How can a small helical protein grip a surface where aromatic rings and charged groups lie side by side? The site on this target, a DUF7674 domain-containing protein from a Chloroflexota bacterium, mixes tryptophans and tyrosines with arginines and glutamates, so a partner must cover greasy patches without stranding charges away from water.

The target sequence is: MIGRRDVEGLVLKTSRSFAVNKDRLDWSQEWSHSRQPHLYILAGIYVRHMIVLSARGRRQDFPAGFQLIEEMLLEGDDYVRELAIHGFLEGFQTSDRPDDFVPYLLPVSKWWWEELELFWDSKVESLGSSGRPKPAEMSHP

The starting design, a three-helix minibinder of 64 residues, is: MSEIFELIALQARRVKNSKGSEKSKKRGYHEIEINAAEELREELGMSFREGYKIAKAFIEYVLQ

Computed backbone of the complex, before any changes:
Amino acid sequence: MIGRRDVEGLVLKTSRSFAVNKDRLDWSQEWSHSRQPHLYILAGIYVRHMIVLSARGRRQDFPAGFQLIEEMLLEGDDYVRELAIHGFLEGFQTSDRPDDFVPYLLPVSKWWWEELELFWDSKVESLGSSGRPKPAEMSHP
Amino acid sequence: MSEIFELIALQARRVKNSKGSEKSKKRGYHEIEINAAEELREELGMSFREGYKIAKAFIEYVLQ
């Protein structure tokens, strides 16, 4: 089970360039004084970093990043799964060039990516409720 | 109005007034929405999903 306290360390392991530059990115936000890391801020700066890398043709870290997102969806608690969907996947999906990321989606993240599209296109009332078949990775423990 | 909603409004106006493309503004609004949703969950006990919907509707209202 991946918990919220595990996420930052795992994210840093996916991309050396992100890990090296993370402290230079502005973590100070006008949001909450929570004692826990602001993981939605972390997700946002990670997504921005990967968007910049993709625009420069530098996609070598993408397999590791999307493998982590898949693991968060499969092995995360409710918070971590929600973060993977809205912080990471939806972050990439709302980018200027979302098609840059589609080839790196894995079965579970691809399913959620498509559920997000249906939801925001108003084709379903609740996120994840389309009735489309779930990938085998989601069906059983 | 709570400090959370004043912050949402401030941040939304910054995105609207930025020099970015409309696509980069879409991502900016998304970042505000998810940060607001997390804040509403942490501070007020709201579900993330409800907070996200409220933040999105409020941004639309502020920017009309």

Every structure and every effect on binding here comes from computational prediction, with nothing measured. Each mutant is built on the best design so far, the incumbent, and compared with it.

What happens when R27->E and F48->R are made together? The binder's R27, in helix 2, lies against the target's I51 and like-charged R48, while its F48, in helix 3, touches target Y40, E82 and H86. Predicted binding is far weaker. The mutant cannot be placed reliably on the target, and this pair alone cannot tell us which change is responsible.

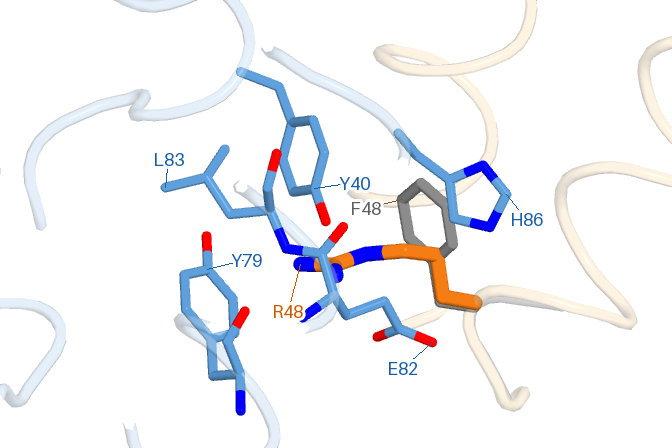
F48->R overlaid on the incumbent's pose near target Y40, Y79, E82, L83 and H86, with the old side chain gray, the new one orange and target residues blue. These views use one predicted model apiece and draw its polar contacts as dashes; some don't hold up in repeat predictions, and the text doesn't count them.

What about R41->Q, which neutralizes a helix 2 arginine resting on the target's Y79, close to its positive R4? Computed binding goes down sharply, leaving no dependable complex to inspect. Apparently the arginine supplies something that outweighs any repulsion.

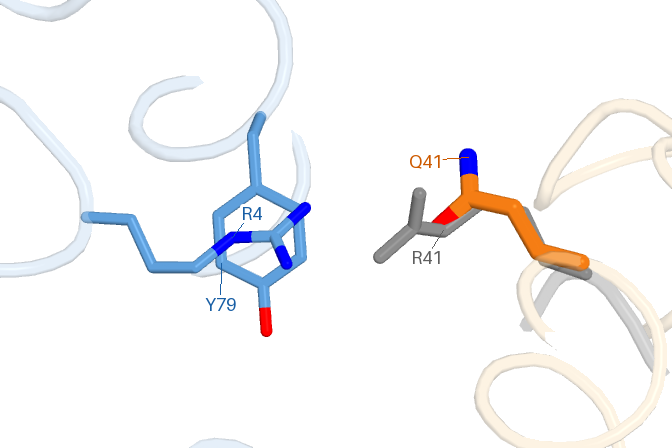
R41->Q with target R4 and Y79.

How does F48->Y fare, adding just a hydroxyl to the binder ring that meets target Y40, E82 and H86? It is predicted to be severely damaging. No trustworthy pose emerges, but one inference is that this niche suits a wholly nonpolar ring and accommodates polar groups poorly.

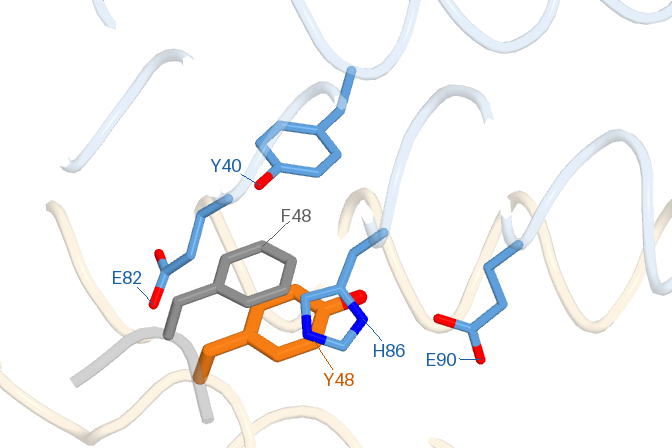
F48->Y with target Y40, E82, H86 and E90.

What does R27->E do alone, reversing the binder's charge beside target R48 and I51? It is predicted to weaken binding greatly, and the binder's placement becomes uncertain. An opposite charge is evidently insufficient, perhaps because glutamate offers less hydrocarbon for packing than arginine does.

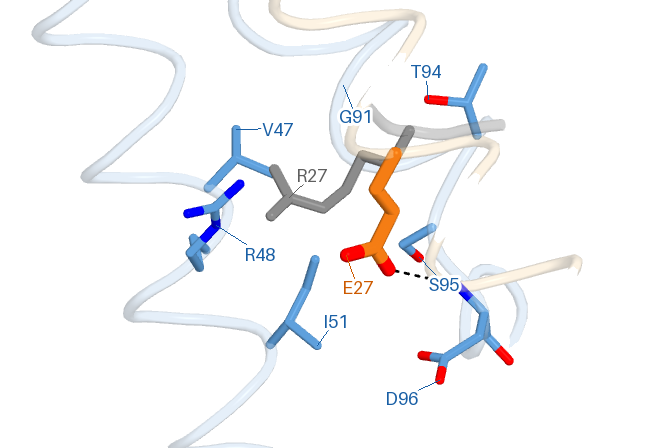
R27->E with target V47, R48, I51, G91, T94, S95 and D96.

What if helix 2 takes two rings, through A36->F and E43->F? The alanine touches the target's W31, and the glutamate hydrogen-bonds to its S32. Predicted binding is much weaker, with no convincing arrangement of the two chains. Crowding or the loss of that hydrogen bond could be responsible, but the changes cannot be separated.

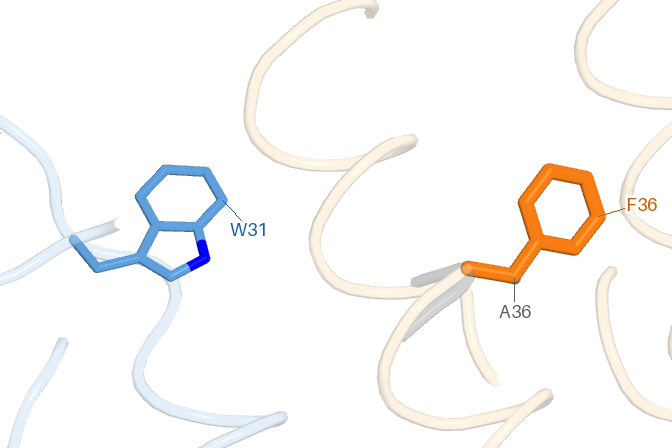
A36->F with target W31.

How does the interface respond to E31->L, replacing a helix 2 glutamate that lies along the target's R48 and forms a salt bridge with it? Computed binding goes down steeply. There is no reliable structure to read, but leucine cannot pair with a charge, so the missing bridge is a likely cause.

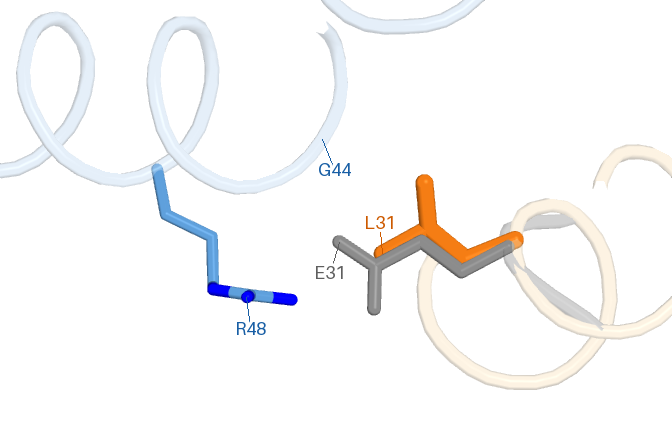
E31->L overlaid on the incumbent's pose, with target G44 and R48.

What follows from L7->W with R41->F? The leucine, in helix 1, contacts target E30 and W31, and the arginine sits by target Y79 and R4. The pair is predicted to be highly damaging and yields no credible pose. Losing the arginine might suffice, given the glutamine result, so the tryptophan's own effect remains unknown.

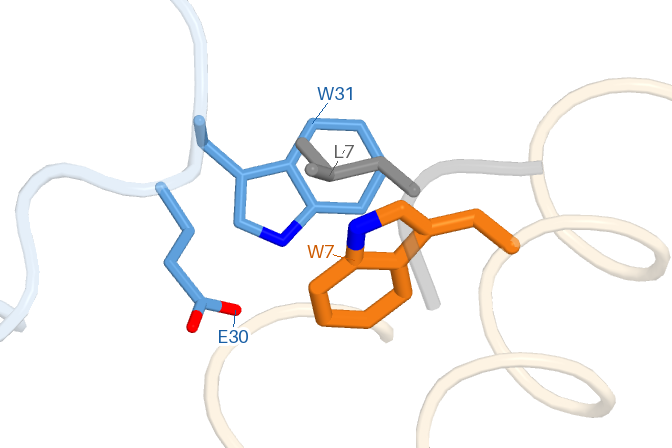
L7->W with target E30 and W31.

And H30->F? This helix 2 histidine hydrogen-bonds to the backbone of the target's H86 and leans on its E90 and T94. Predicted binding is stronger, and the mutant becomes the incumbent. The phenylalanine keeps both packing partners and adds target G91, although the histidine's hydrogen bond disappears, as does one from the binder's S24 backbone to target D96. Glycine leaves a shallow hollow on a helix, which a nonpolar ring plausibly covers well.

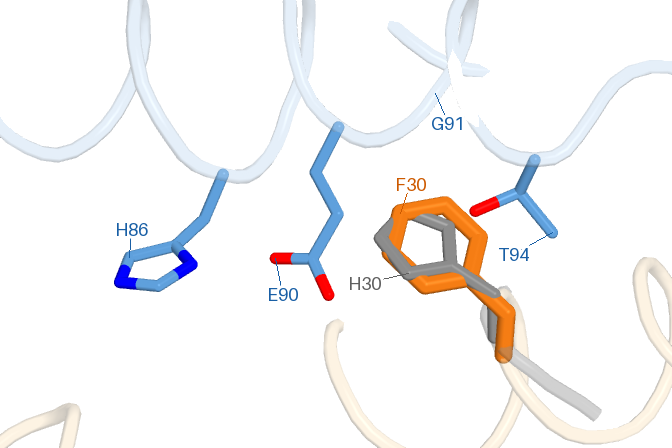
H30->F with target H86, E90, G91 and T94.

On this new background, what does F48->R do alone, replacing the ring that faces target Y40, E82 and H86? It is predicted to weaken binding drastically, and no pose can be trusted. As with tyrosine, a more polar side chain seems ill suited here, even with a target glutamate nearby.

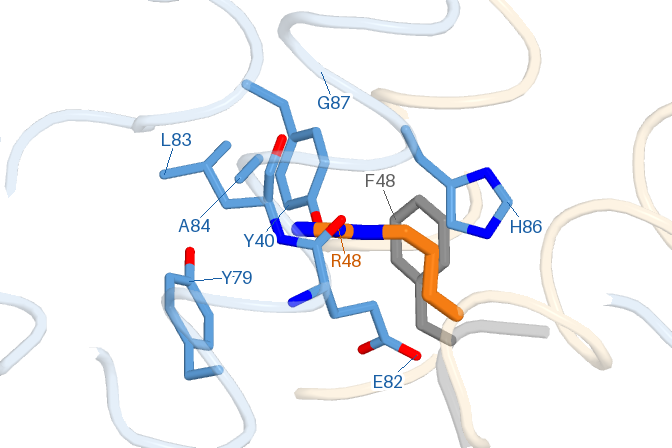
F48->R overlaid on the incumbent's pose, with target Y40, Y79, E82, L83, A84, H86 and G87.

What comes of Y52->T in helix 3, where tyrosine touches target H86, E90 and W120 and hydrogen-bonds to that glutamate? Computed binding goes far down. Threonine makes no lasting contact, the binder's K56 leaves target W120, and its R49 trades target H86 and L127 for F119. The short side chain probably cannot span the gap that the ring fills.

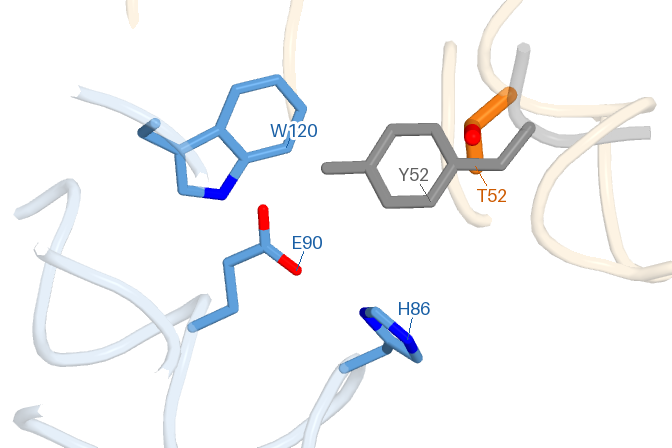
Y52->T with target H86, E90 and W120.

Where does N35->R lead, lengthening a helix 2 residue that rests against the target's W31? Predicted binding is far weaker. The arginine still touches that tryptophan and also reaches target I41, so the contacts do not explain the loss. A bulky, charged group may be costly so near the middle of the interface.

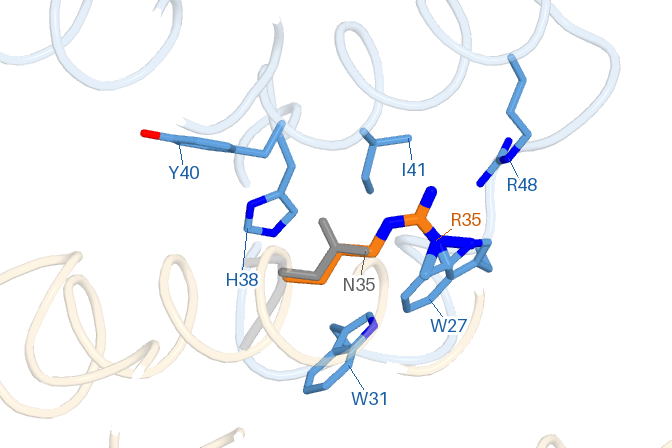
N35->R with target W27, W31, H38, Y40, I41 and R48.

What of R49->H, at a helix 3 arginine that hydrogen-bonds to the target's H86 and touches its L127? The change is predicted to be tolerated, with no clear gain, so the incumbent stays. Histidine keeps the hydrogen bond and lies against target H86 instead of L127, suggesting that arginine is not specifically needed.

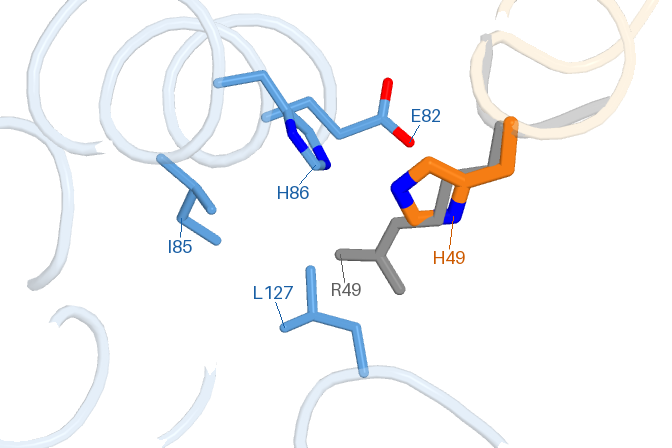
R49->H with target E82, I85, H86 and L127.

How does the charge reversal E39->R play out? In the incumbent, this helix 2 glutamate contacts target W31 and hydrogen-bonds to target H38. Computed binding is about the same, and the change is not kept. The arginine settles against target H33, while the binder's I4 picks up target W31. There may be room here for alternative contacts of similar worth.

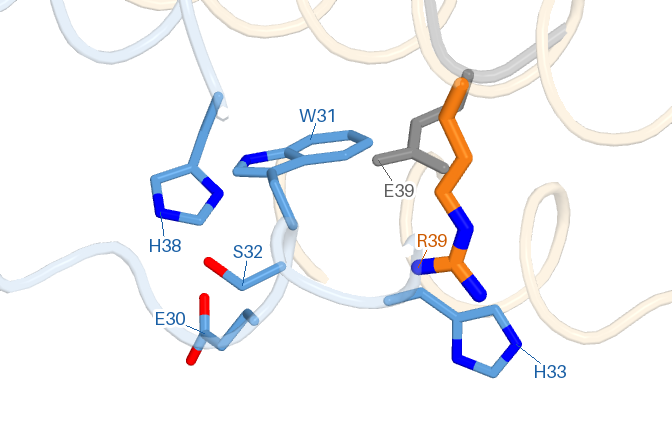
E39->R with target E30, W31, S32, H33 and H38.

What should we expect from R41->M, which puts a long, neutral chain where arginine sits by target Y79 and R4? Predicted binding is weaker. Methionine still touches the tyrosine, but the binder's E38 stops packing there, its F48 loses target E82, and its R49 loses the hydrogen bond to target H86. A new bond from binder E38 to the backbone of target Y40 apparently fails to compensate. Every mutant lacking this arginine has fared worse, suggesting that its charge matters.

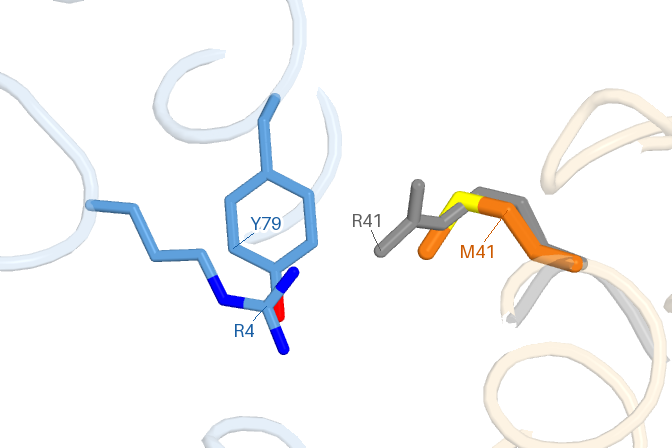
R41->M with target R4 and Y79.

What happens with G28->S and R49->L together? The glycine, in helix 2, has no persistent target contact, while the arginine hydrogen-bonds to target H86 and touches target L127. The pair is predicted to be advantageous, and both changes enter the incumbent. Serine just grazes the target's R48, leucine meets its F119, and the binder's R27 gains contact with target G91. Leucine against an aromatic ring is a plausible benefit, but neither change is tested alone.

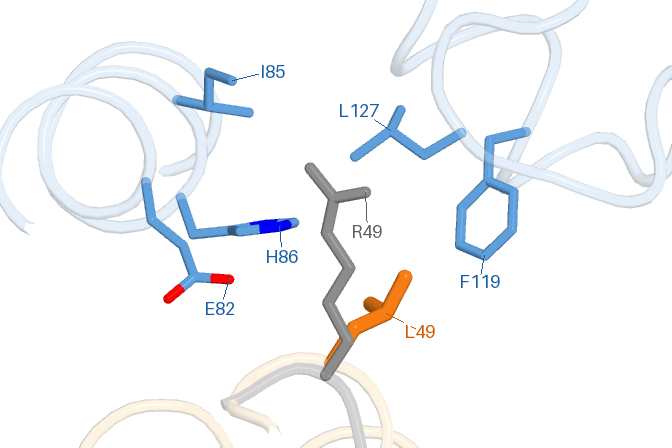
R49->L with target E82, I85, H86, F119 and L127.

How about R27->F? The binder's arginine now lies against target V47, I51 and G91, hydrogen-bonds to that glycine's backbone, and remains near the target's positive R48. Computed binding goes up, making this mutant the incumbent. The ring contacts target V47, R48, G91 and T94. Elsewhere, the binder's Q11 shifts its hydrogen bond to the backbone of target E30 and gains target W31, and binder E31 reaches target W27, while binder N35 and A36 lose target H38 and W31, respectively. Since glutamate also removes the positive charge yet does badly, nonpolar coverage is the likelier explanation.

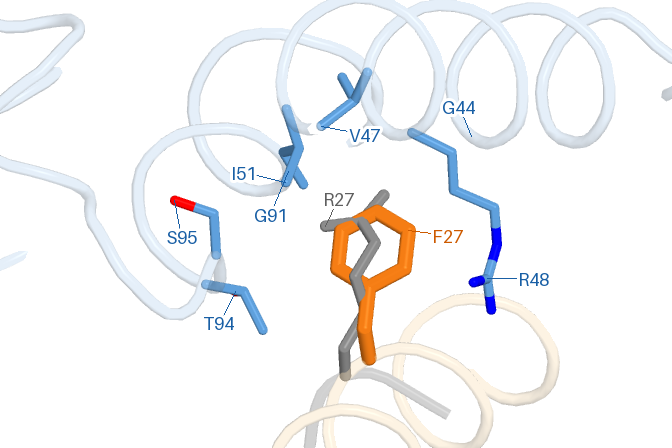
R27->F with target G44, V47, R48, I51, G91, T94 and S95.

What does Q11->D bring to helix 1, where glutamine bonds to the backbone of target E30 and touches target W31? Predicted binding is essentially unchanged, and the incumbent stands. Aspartate touches target W31 and S32 and hydrogen-bonds to the side chains and backbones of target S32 and H33. The binder's E3 gains a salt bridge to target R35, and its L7 moves onto target S32 and H33. However, binder I4 and L7 leave target W31, and binder E31 leaves target W27. The new polar bonds may merely offset the lost packing.

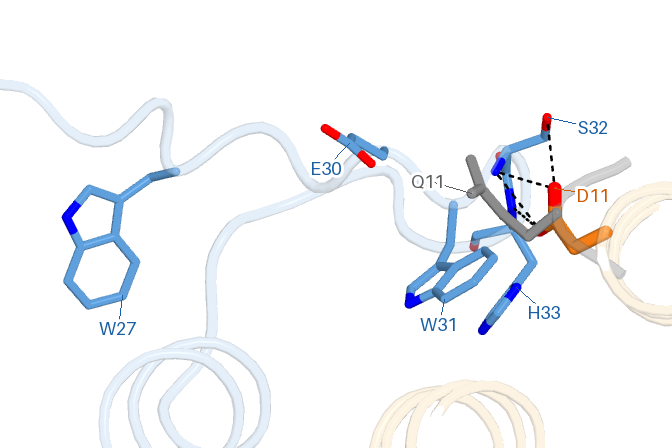
Q11->D with target W27, E30, W31, S32 and H33.

The best design overall carries R27->F, G28->S, H30->F and R49->L. Its predicted binding is far stronger than that of the start, and its interface is modelled with confidence.

Its sequence is: MSEIFELIALQARRVKNSKGSEKSKKFSYFEIEINAAEELREELGMSFLEGYKIAKAFIEYVLQ

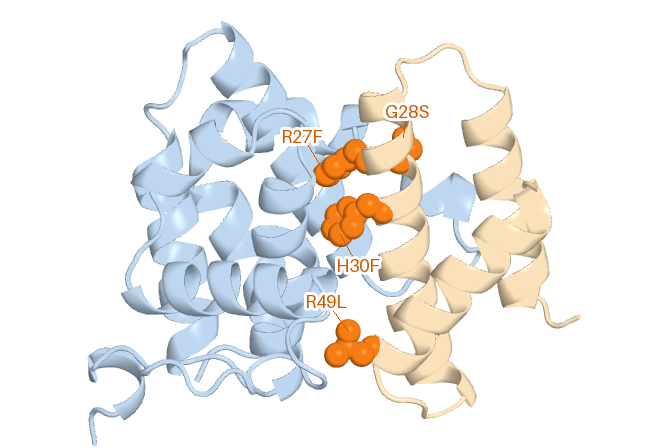
The whole final complex, with the target pale blue, the binder pale orange and side chains that differ from the start as orange spheres.

So what does this target want? The predictions favor nonpolar rings at binder positions 27 and 30, covering the surface around target G91 and T94. On helix 3 they favor phenylalanine at 48, against target Y40, E82 and H86, and tyrosine at 52, reaching target E90 and W120. They also favor keeping two binder charges: E31, paired with target R48, and R41, which forms a salt bridge with target E82 in the final model. The compact binder N35 suits the spot beside target W31, and serine at 28 with leucine at 49 is favored as a pair.

Binder positions 11, 39 and 49 allow some variation. The predictions argue against a more polar residue at 48, a short one at 52, glutamate at 27, arginine at 35, paired phenylalanines at 36 and 43, and neutralizing 31 or 41. Above all, they discourage choosing a side chain by the nearest target charge alone, without asking what surface it has to cover.